Researcher: The target is HicA, the toxin of a Nitratiruptor toxin-antitoxin system: MGLHKLQKKLEKIFSHPIPANLDWRGVENLLKHLGFTVEYTKKNHIKVIDKEGKELLLIVHNHEINSKEEITKLKHFLQEHGITDQIKL

The starting design is an 88-residue minibinder: SAEELRRKLAELVAKLRRALNAREEVPLWMFLKLYNLVSAYVAAGGSPEEAIEFLRLIRNNRRFRREYPENAARVEEIIRELERRARQ

How does it sit?

Modeller: Every structure and outcome here is computed by prediction, not measured in an assay. The binder's second helix supplies most of the interface. Its Leu28 and Trp29 make backbone hydrogen bonds with target Leu34, and the tryptophan lies among target Leu34, Phe36, Asp50 and His81. Further along, binder Leu32, Lys33 and Asn36 meet target Ile87, His81 and Gly82, respectively. Binder Lys15 and Glu24 form salt bridges with Glu52 and Lys51 in a target loop.

Researcher: Is the Glu24Thr and Met30Tyr version a better binder than the start?

Modeller: No, it is predicted to be poorer. Binder Glu24 pairs with target Lys51, which Met30 only grazes, and the variant cannot be placed reliably. Losing the salt bridge may matter, but neither substitution is isolated.

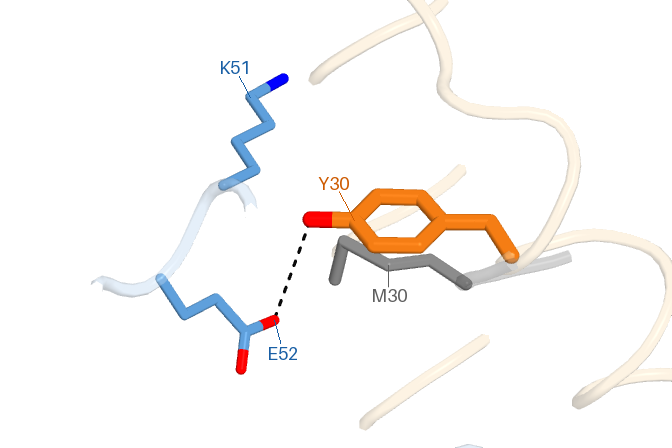
Met30Tyr near target Lys51 and Glu52, with the old side chain gray, the new one orange and target residues blue. Throughout, dashed lines are the polar contacts of just the one model drawn; the text goes by what most predictions agree on, which may be fewer bonds.

Researcher: Does Trp29Tyr with Lys33Gly gain or lose affinity?

Modeller: It gains a great deal of predicted affinity and becomes the current lead. Tyrosine keeps the tryptophan's contacts, adds target Gly35 and Ile83, and hydrogen-bonds to the backbone of target Lys51. Glycine gives up most of the lysine's contact with target His81. The slimmer ring with its polar tip may fit better, though this step cannot divide the credit.

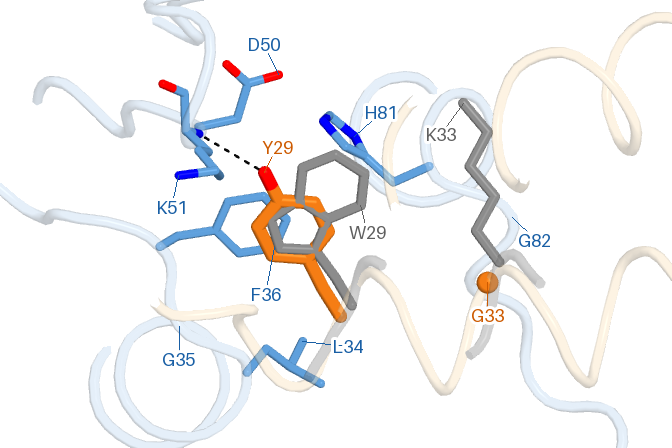
Trp29Tyr and Lys33Gly with target Leu34, Phe36, Lys51 and His81.

Researcher: What's the binding outcome of Glu25Trp with Pro27Asp?

Modeller: A large predicted reduction, with no dependable pose. In the current lead's loop, Pro27 rests against target Gly35 and Lys51, while Glu25 skims Lys51. Proline's rigidity may shape the approach to the second helix, but either substitution could be responsible.

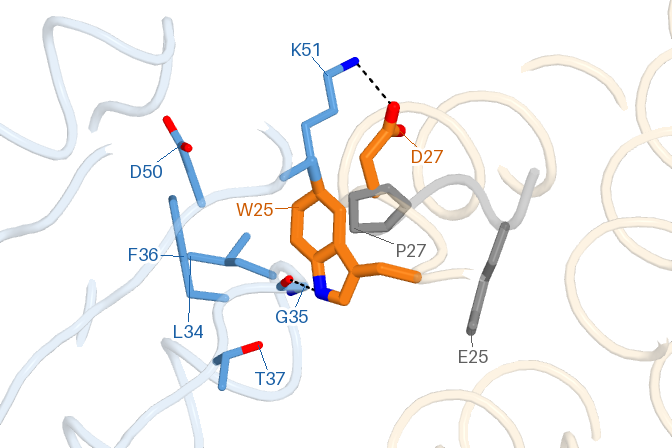
Pro27Asp and Glu25Trp near target Gly35, Asp50 and Lys51.

Researcher: If Ala19Glu goes in, is the complex more or less stable?

Modeller: Less stable, as modelled. Ala19, in the binder's first helix, hardly reaches target Lys51, whereas glutamate lies against it and forms a salt bridge. Binder Tyr35 also picks up target Lys88 and Leu89. These added contacts don't explain the loss.

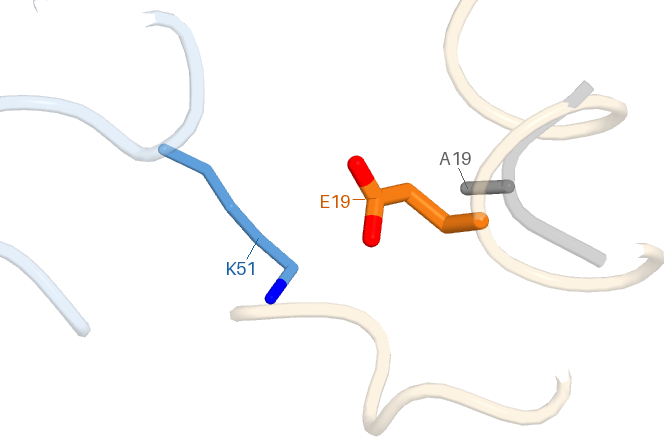
Ala19Glu beside target Lys51.

Researcher: Claim: Gly33Ala improves on the current lead. Agree or disagree?

Modeller: Disagree; predicted binding is about equal, so glycine stays. Both small residues only brush target His81, Gly82 and Ile83, suggesting room for a methyl group but no reward. A new contact between binder Asn71 and target Leu3 brings no evident benefit.

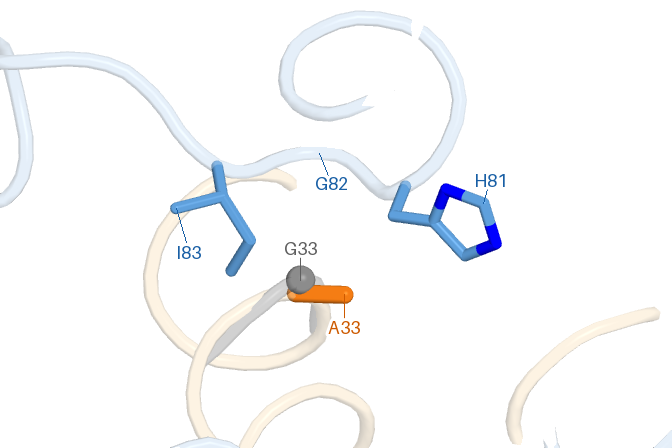
Gly33Ala near target His81, Gly82 and Ile83.

Researcher: Does Pro27Phe make a better binder?

Modeller: No, a far poorer one in the prediction. Phenylalanine touches target Gly35 and Lys51 as proline does, and binder Asn36 gains packing against target Gly82, so the contacts don't account for it. The binder's loop may need proline's constrained backbone or compact shape.

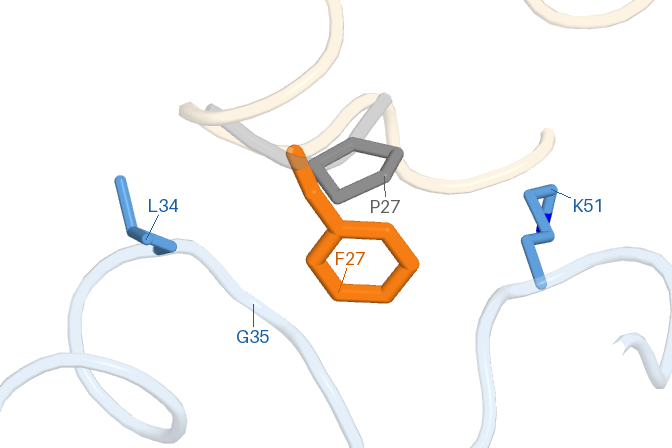
Pro27Phe with target Leu34, Gly35 and Lys51.

Researcher: Is affinity gained or lost with Tyr29Trp and Tyr41Phe?

Modeller: Much predicted affinity is lost. Tryptophan drops target Gly35 and Asp50 and the hydrogen bond to the Lys51 backbone, and binder Pro27 also leaves Gly35. Binder position 41 has no stable target contact either way. That points toward position 29, although an indirect effect from 41 remains possible.

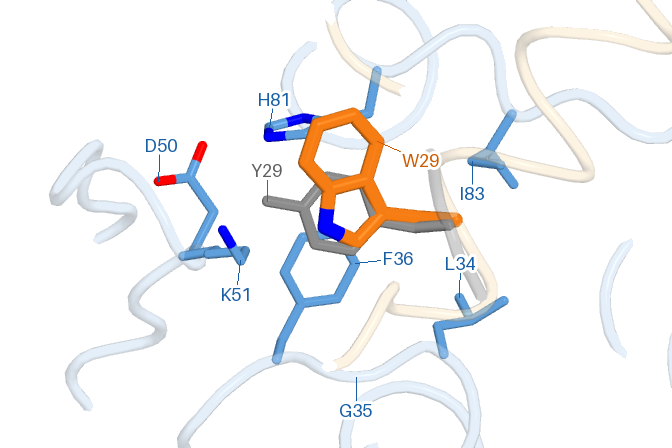
Tyr29Trp among target Leu34, Gly35, Asp50 and Lys51.

Researcher: What do Lys15Tyr and Tyr29Met together do to binding?

Modeller: They sharply reduce predicted binding, and the variant finds no trustworthy position. One removes the charge that pairs with target Glu52, and the other removes the ring lying against target Leu34, Phe36 and His81. Either loss could be costly.

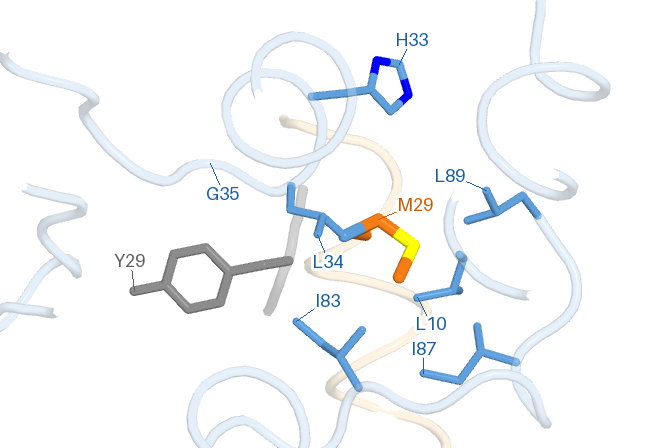
Tyr29Met with target His33, Leu34, Ile83 and Ile87.

Researcher: Would Tyr29Trp with Ser39Ala make the complex more or less stable?

Modeller: Far less stable, by prediction. In the binder's second helix, Ser39 grazes target Lys88, while alanine settles against Leu89. Tryptophan keeps target Asp50 this time but again loses Gly35 and the bond to the Lys51 backbone, which may outweigh the new contact.

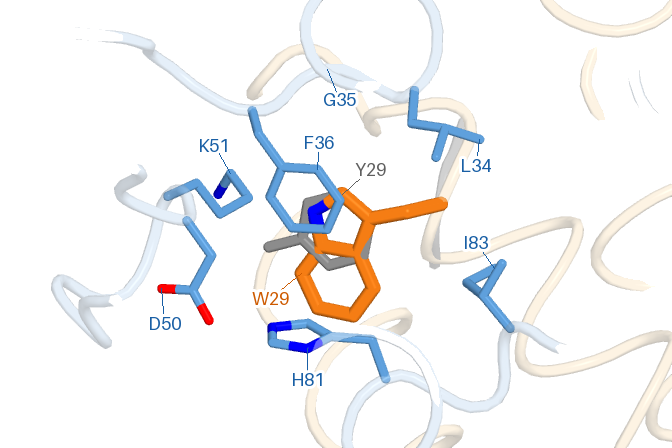
Tyr29Trp among target Phe36, Asp50, Lys51 and His81.

Researcher: Claim: Leu28Phe with Tyr29Phe binds better. Agree or disagree?

Modeller: Disagree; it is expected to bind much worse, and its placement is uncertain. Binder Leu28 ordinarily fits against target His33 and Leu34, where a ring might crowd, and Phe29 lacks a hydroxyl to offer the backbone of target Lys51. This step cannot separate those effects.

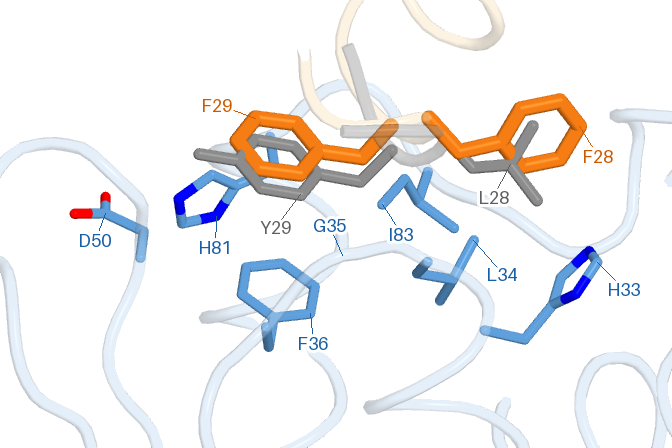
Tyr29Phe and Leu28Phe near target His33, Leu34, Phe36 and His81.

Researcher: Is the Ala19Leu version a better binder?

Modeller: Yes, it is predicted to be better and becomes the current lead. Leucine reaches target Lys51, which alanine scarcely meets. The backbone of binder Glu25 gains a hydrogen bond to that lysine, while Tyr29 loses target Gly35. Since glutamate also reaches Lys51 yet fares worse, nonpolar contact with the lysine's carbon chain seems preferable here.

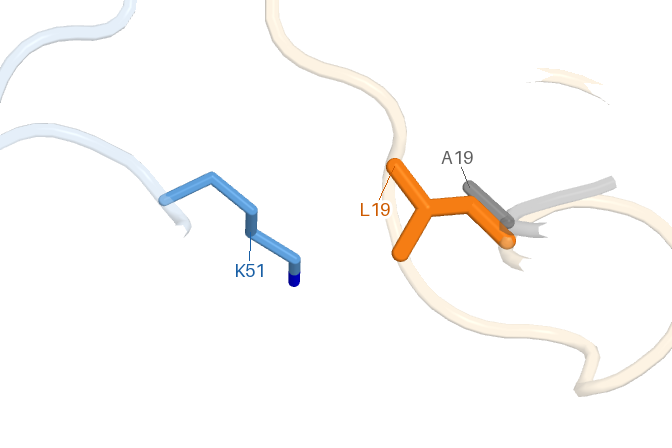
Ala19Leu beside target Lys51.

Researcher: Does Tyr29Met alone gain or lose affinity?

Modeller: It loses predicted affinity heavily, leaving no reliable pose. Methionine is hydrophobic but flexible, and probably cannot replace either the ring's broad contact with target Leu34, Phe36 and His81 or the hydrogen bond to Lys51.

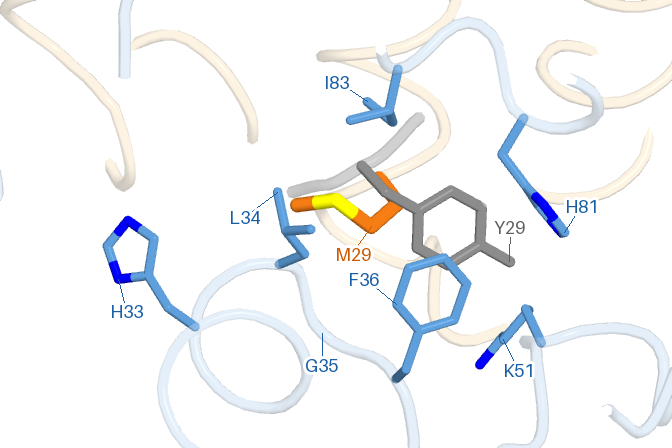
Tyr29Met, laid onto the earlier design's pose, near target Leu34, Phe36, Lys51 and His81.

Researcher: What's the outcome of Leu37Phe?

Modeller: A predicted improvement, carried forward as the current lead. Leu37, in the binder's second helix, has no lasting target contact, but phenylalanine reaches target His81 and Gly82, plausibly widening the buried surface. Binder Arg18 now pairs with target Glu52, Asn36 hydrogen-bonds to target Thr84, and Tyr29 regains target Gly35. Binder Arg74 loses a hydrogen bond to the backbone of target Lys88.

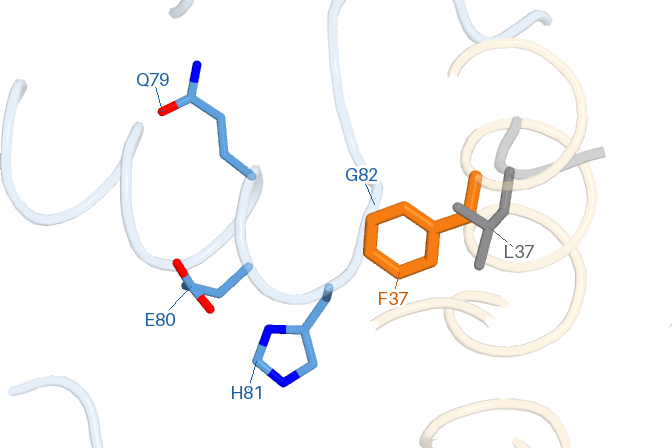
Leu37Phe near target Gln79, Glu80, His81 and Gly82.

Researcher: With Glu25Arg and Tyr29Ser, is the complex more or less stable?

Modeller: Much less stable, as computed. Serine hydrogen-bonds to the backbone of target Leu34 and still touches Phe36, but loses Gly35, Asp50, Lys51, His81 and Ile83, probably leaving the site underfilled. Binder position 25 loses its backbone bond to target Lys51, and Leu28 loses its own to target Leu34. Both substitutions may contribute.

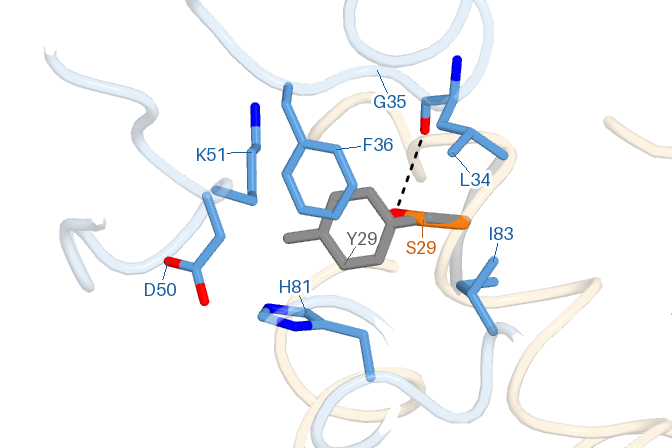
Tyr29Ser among target Leu34, Phe36, Asp50 and His81.

Researcher: Claim: Glu25Leu makes a better binder. Agree or disagree?

Modeller: Disagree; modelled binding is far worse. Leucine only skims target Lys51, and the backbone hydrogen bond to it disappears. Binder Asn36 loses target Thr84, though Asn71 gains a bond to the backbone of target Lys88. Glutamate may help indirectly, by positioning the loop or keeping negative charge near Lys51.

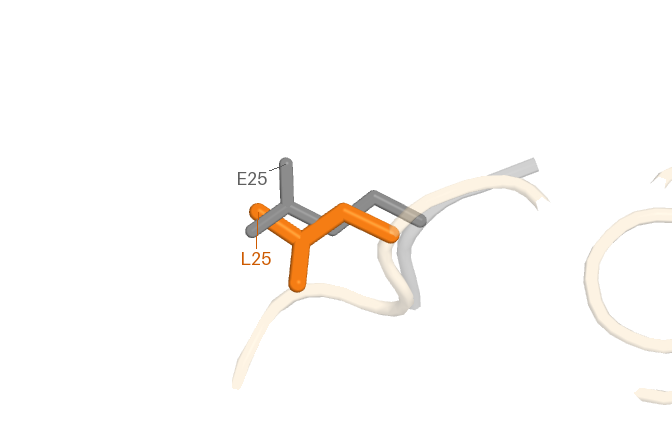
Glu25Leu, with no target residue close enough to be drawn.

Researcher: Is Tyr29Trp by itself better than the current lead?

Modeller: No, it is predicted to bind worse. Tryptophan retains most of the packing but loses target Gly35 and the bond to the Lys51 backbone, and binder Glu25 also releases Lys51. This isolates an advantage for tyrosine, suggesting it supplies at least part of the earlier gain alongside Lys33Gly.

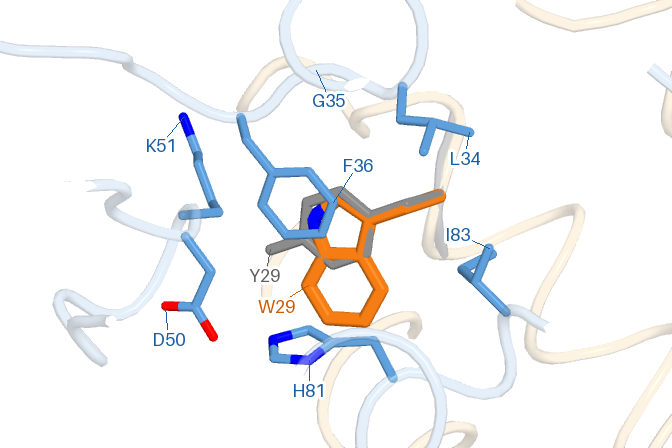
Tyr29Trp with target Leu34, Gly35, Lys51 and Ile83.

Researcher: Does Lys8Asp gain or lose affinity?

Modeller: Neither; predicted affinity is about conserved, and lysine stays. Lys8, in the binder's first helix, forms a salt bridge with target Glu80, while aspartate makes no persistent contact. The pair seems dispensable, perhaps because water competes for both charges.

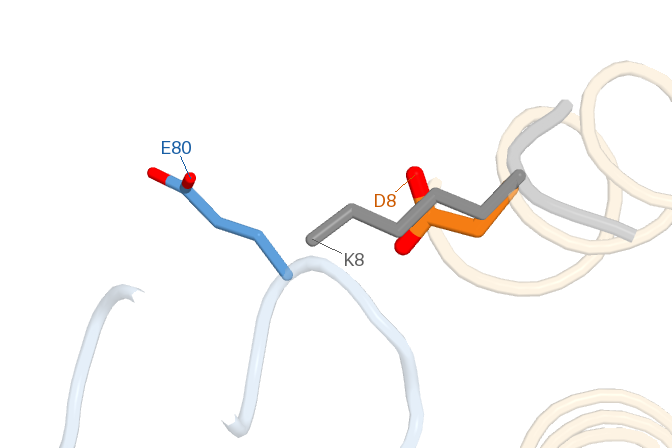
Lys8Asp near target Glu80.

Researcher: What happens to binding with Met30Ile and Leu32Ser?

Modeller: It falls steeply in the prediction. Isoleucine loses methionine's contact with target Lys51, and serine only brushes target Gly82, Ile83 and Ile87, where leucine sits firmly against Ile87. Binder Glu25 and Pro27 also lose their hold on Lys51. Reduced nonpolar packing is a likely cause, with each substitution's share unknown.

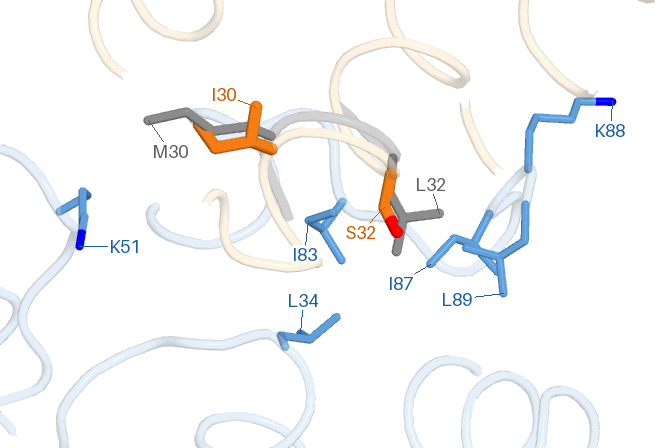
Leu32Ser and Met30Ile near target Lys51, Ile83 and Ile87.

Researcher: Would Tyr29Phe alone leave the complex more or less stable?

Modeller: Less stable, as modelled. Phenylalanine preserves all the packing but loses the hydrogen bond to the backbone of target Lys51. The links from binder Lys15 to target Glu52 and from Glu25 to target Lys51 go too. Only the hydroxyl differs, so it probably helps secure this target loop.

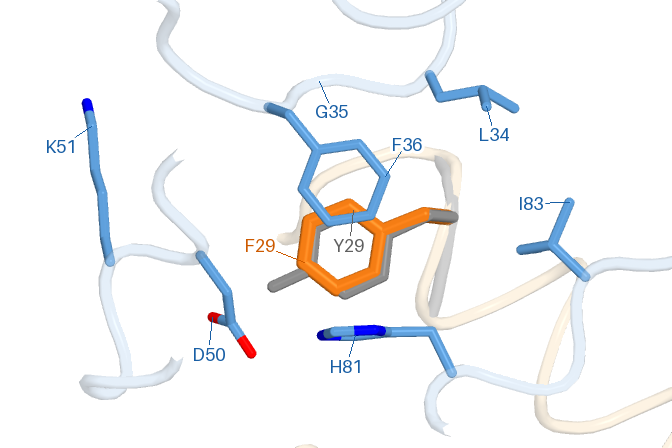
Tyr29Phe among target Leu34, Phe36, Lys51 and His81.

Researcher: Which design is best overall?

Modeller: The one carrying Ala19Leu, Trp29Tyr, Lys33Gly and Leu37Phe, which has a confidently modelled interface and is predicted to bind far better than the start: SAEELRRKLAELVAKLRRLLNAREEVPLYMFLGLYNFVSAYVAAGGSPEEAIEFLRLIRNNRRFRREYPENAARVEEIIRELERRARQ

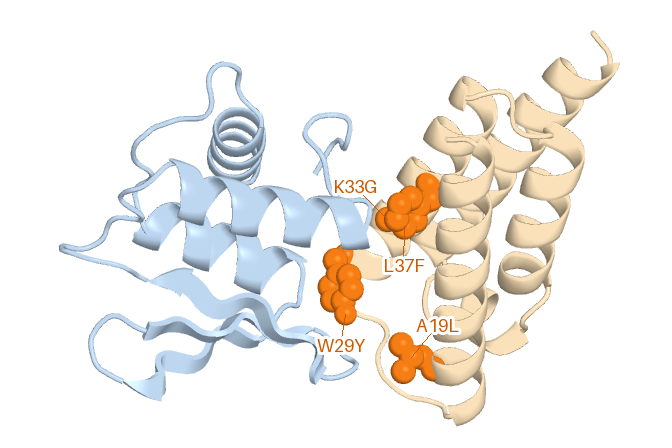
The final complex, with the target pale blue, the binder pale orange and side chains that differ from the start as orange spheres.

Researcher: What does this target want from a binder?

Modeller: The predictions favor tyrosine at binder position 29, with its ring among target Leu34, Phe36, His81 and Ile83 and its hydroxyl at the Lys51 backbone. They favor nonpolar Leu19 against target Lys51, aromatic Phe37 against target His81 and Gly82, and a binder loop that keeps Glu25 and Pro27. Binder Leu28, Met30 and Leu32 supply nonpolar contact, and Lys15 and Glu24 supply complementary charges, though the evidence for these comes from paired substitutions. Position 33 accepts glycine or alanine, and the salt bridge from position 8 appears optional.

They disfavor a larger, nonaromatic or hydroxyl-free residue at binder position 29, phenylalanine at 27, leucine at 25, and glutamate at 19, even though that glutamate adds a salt bridge.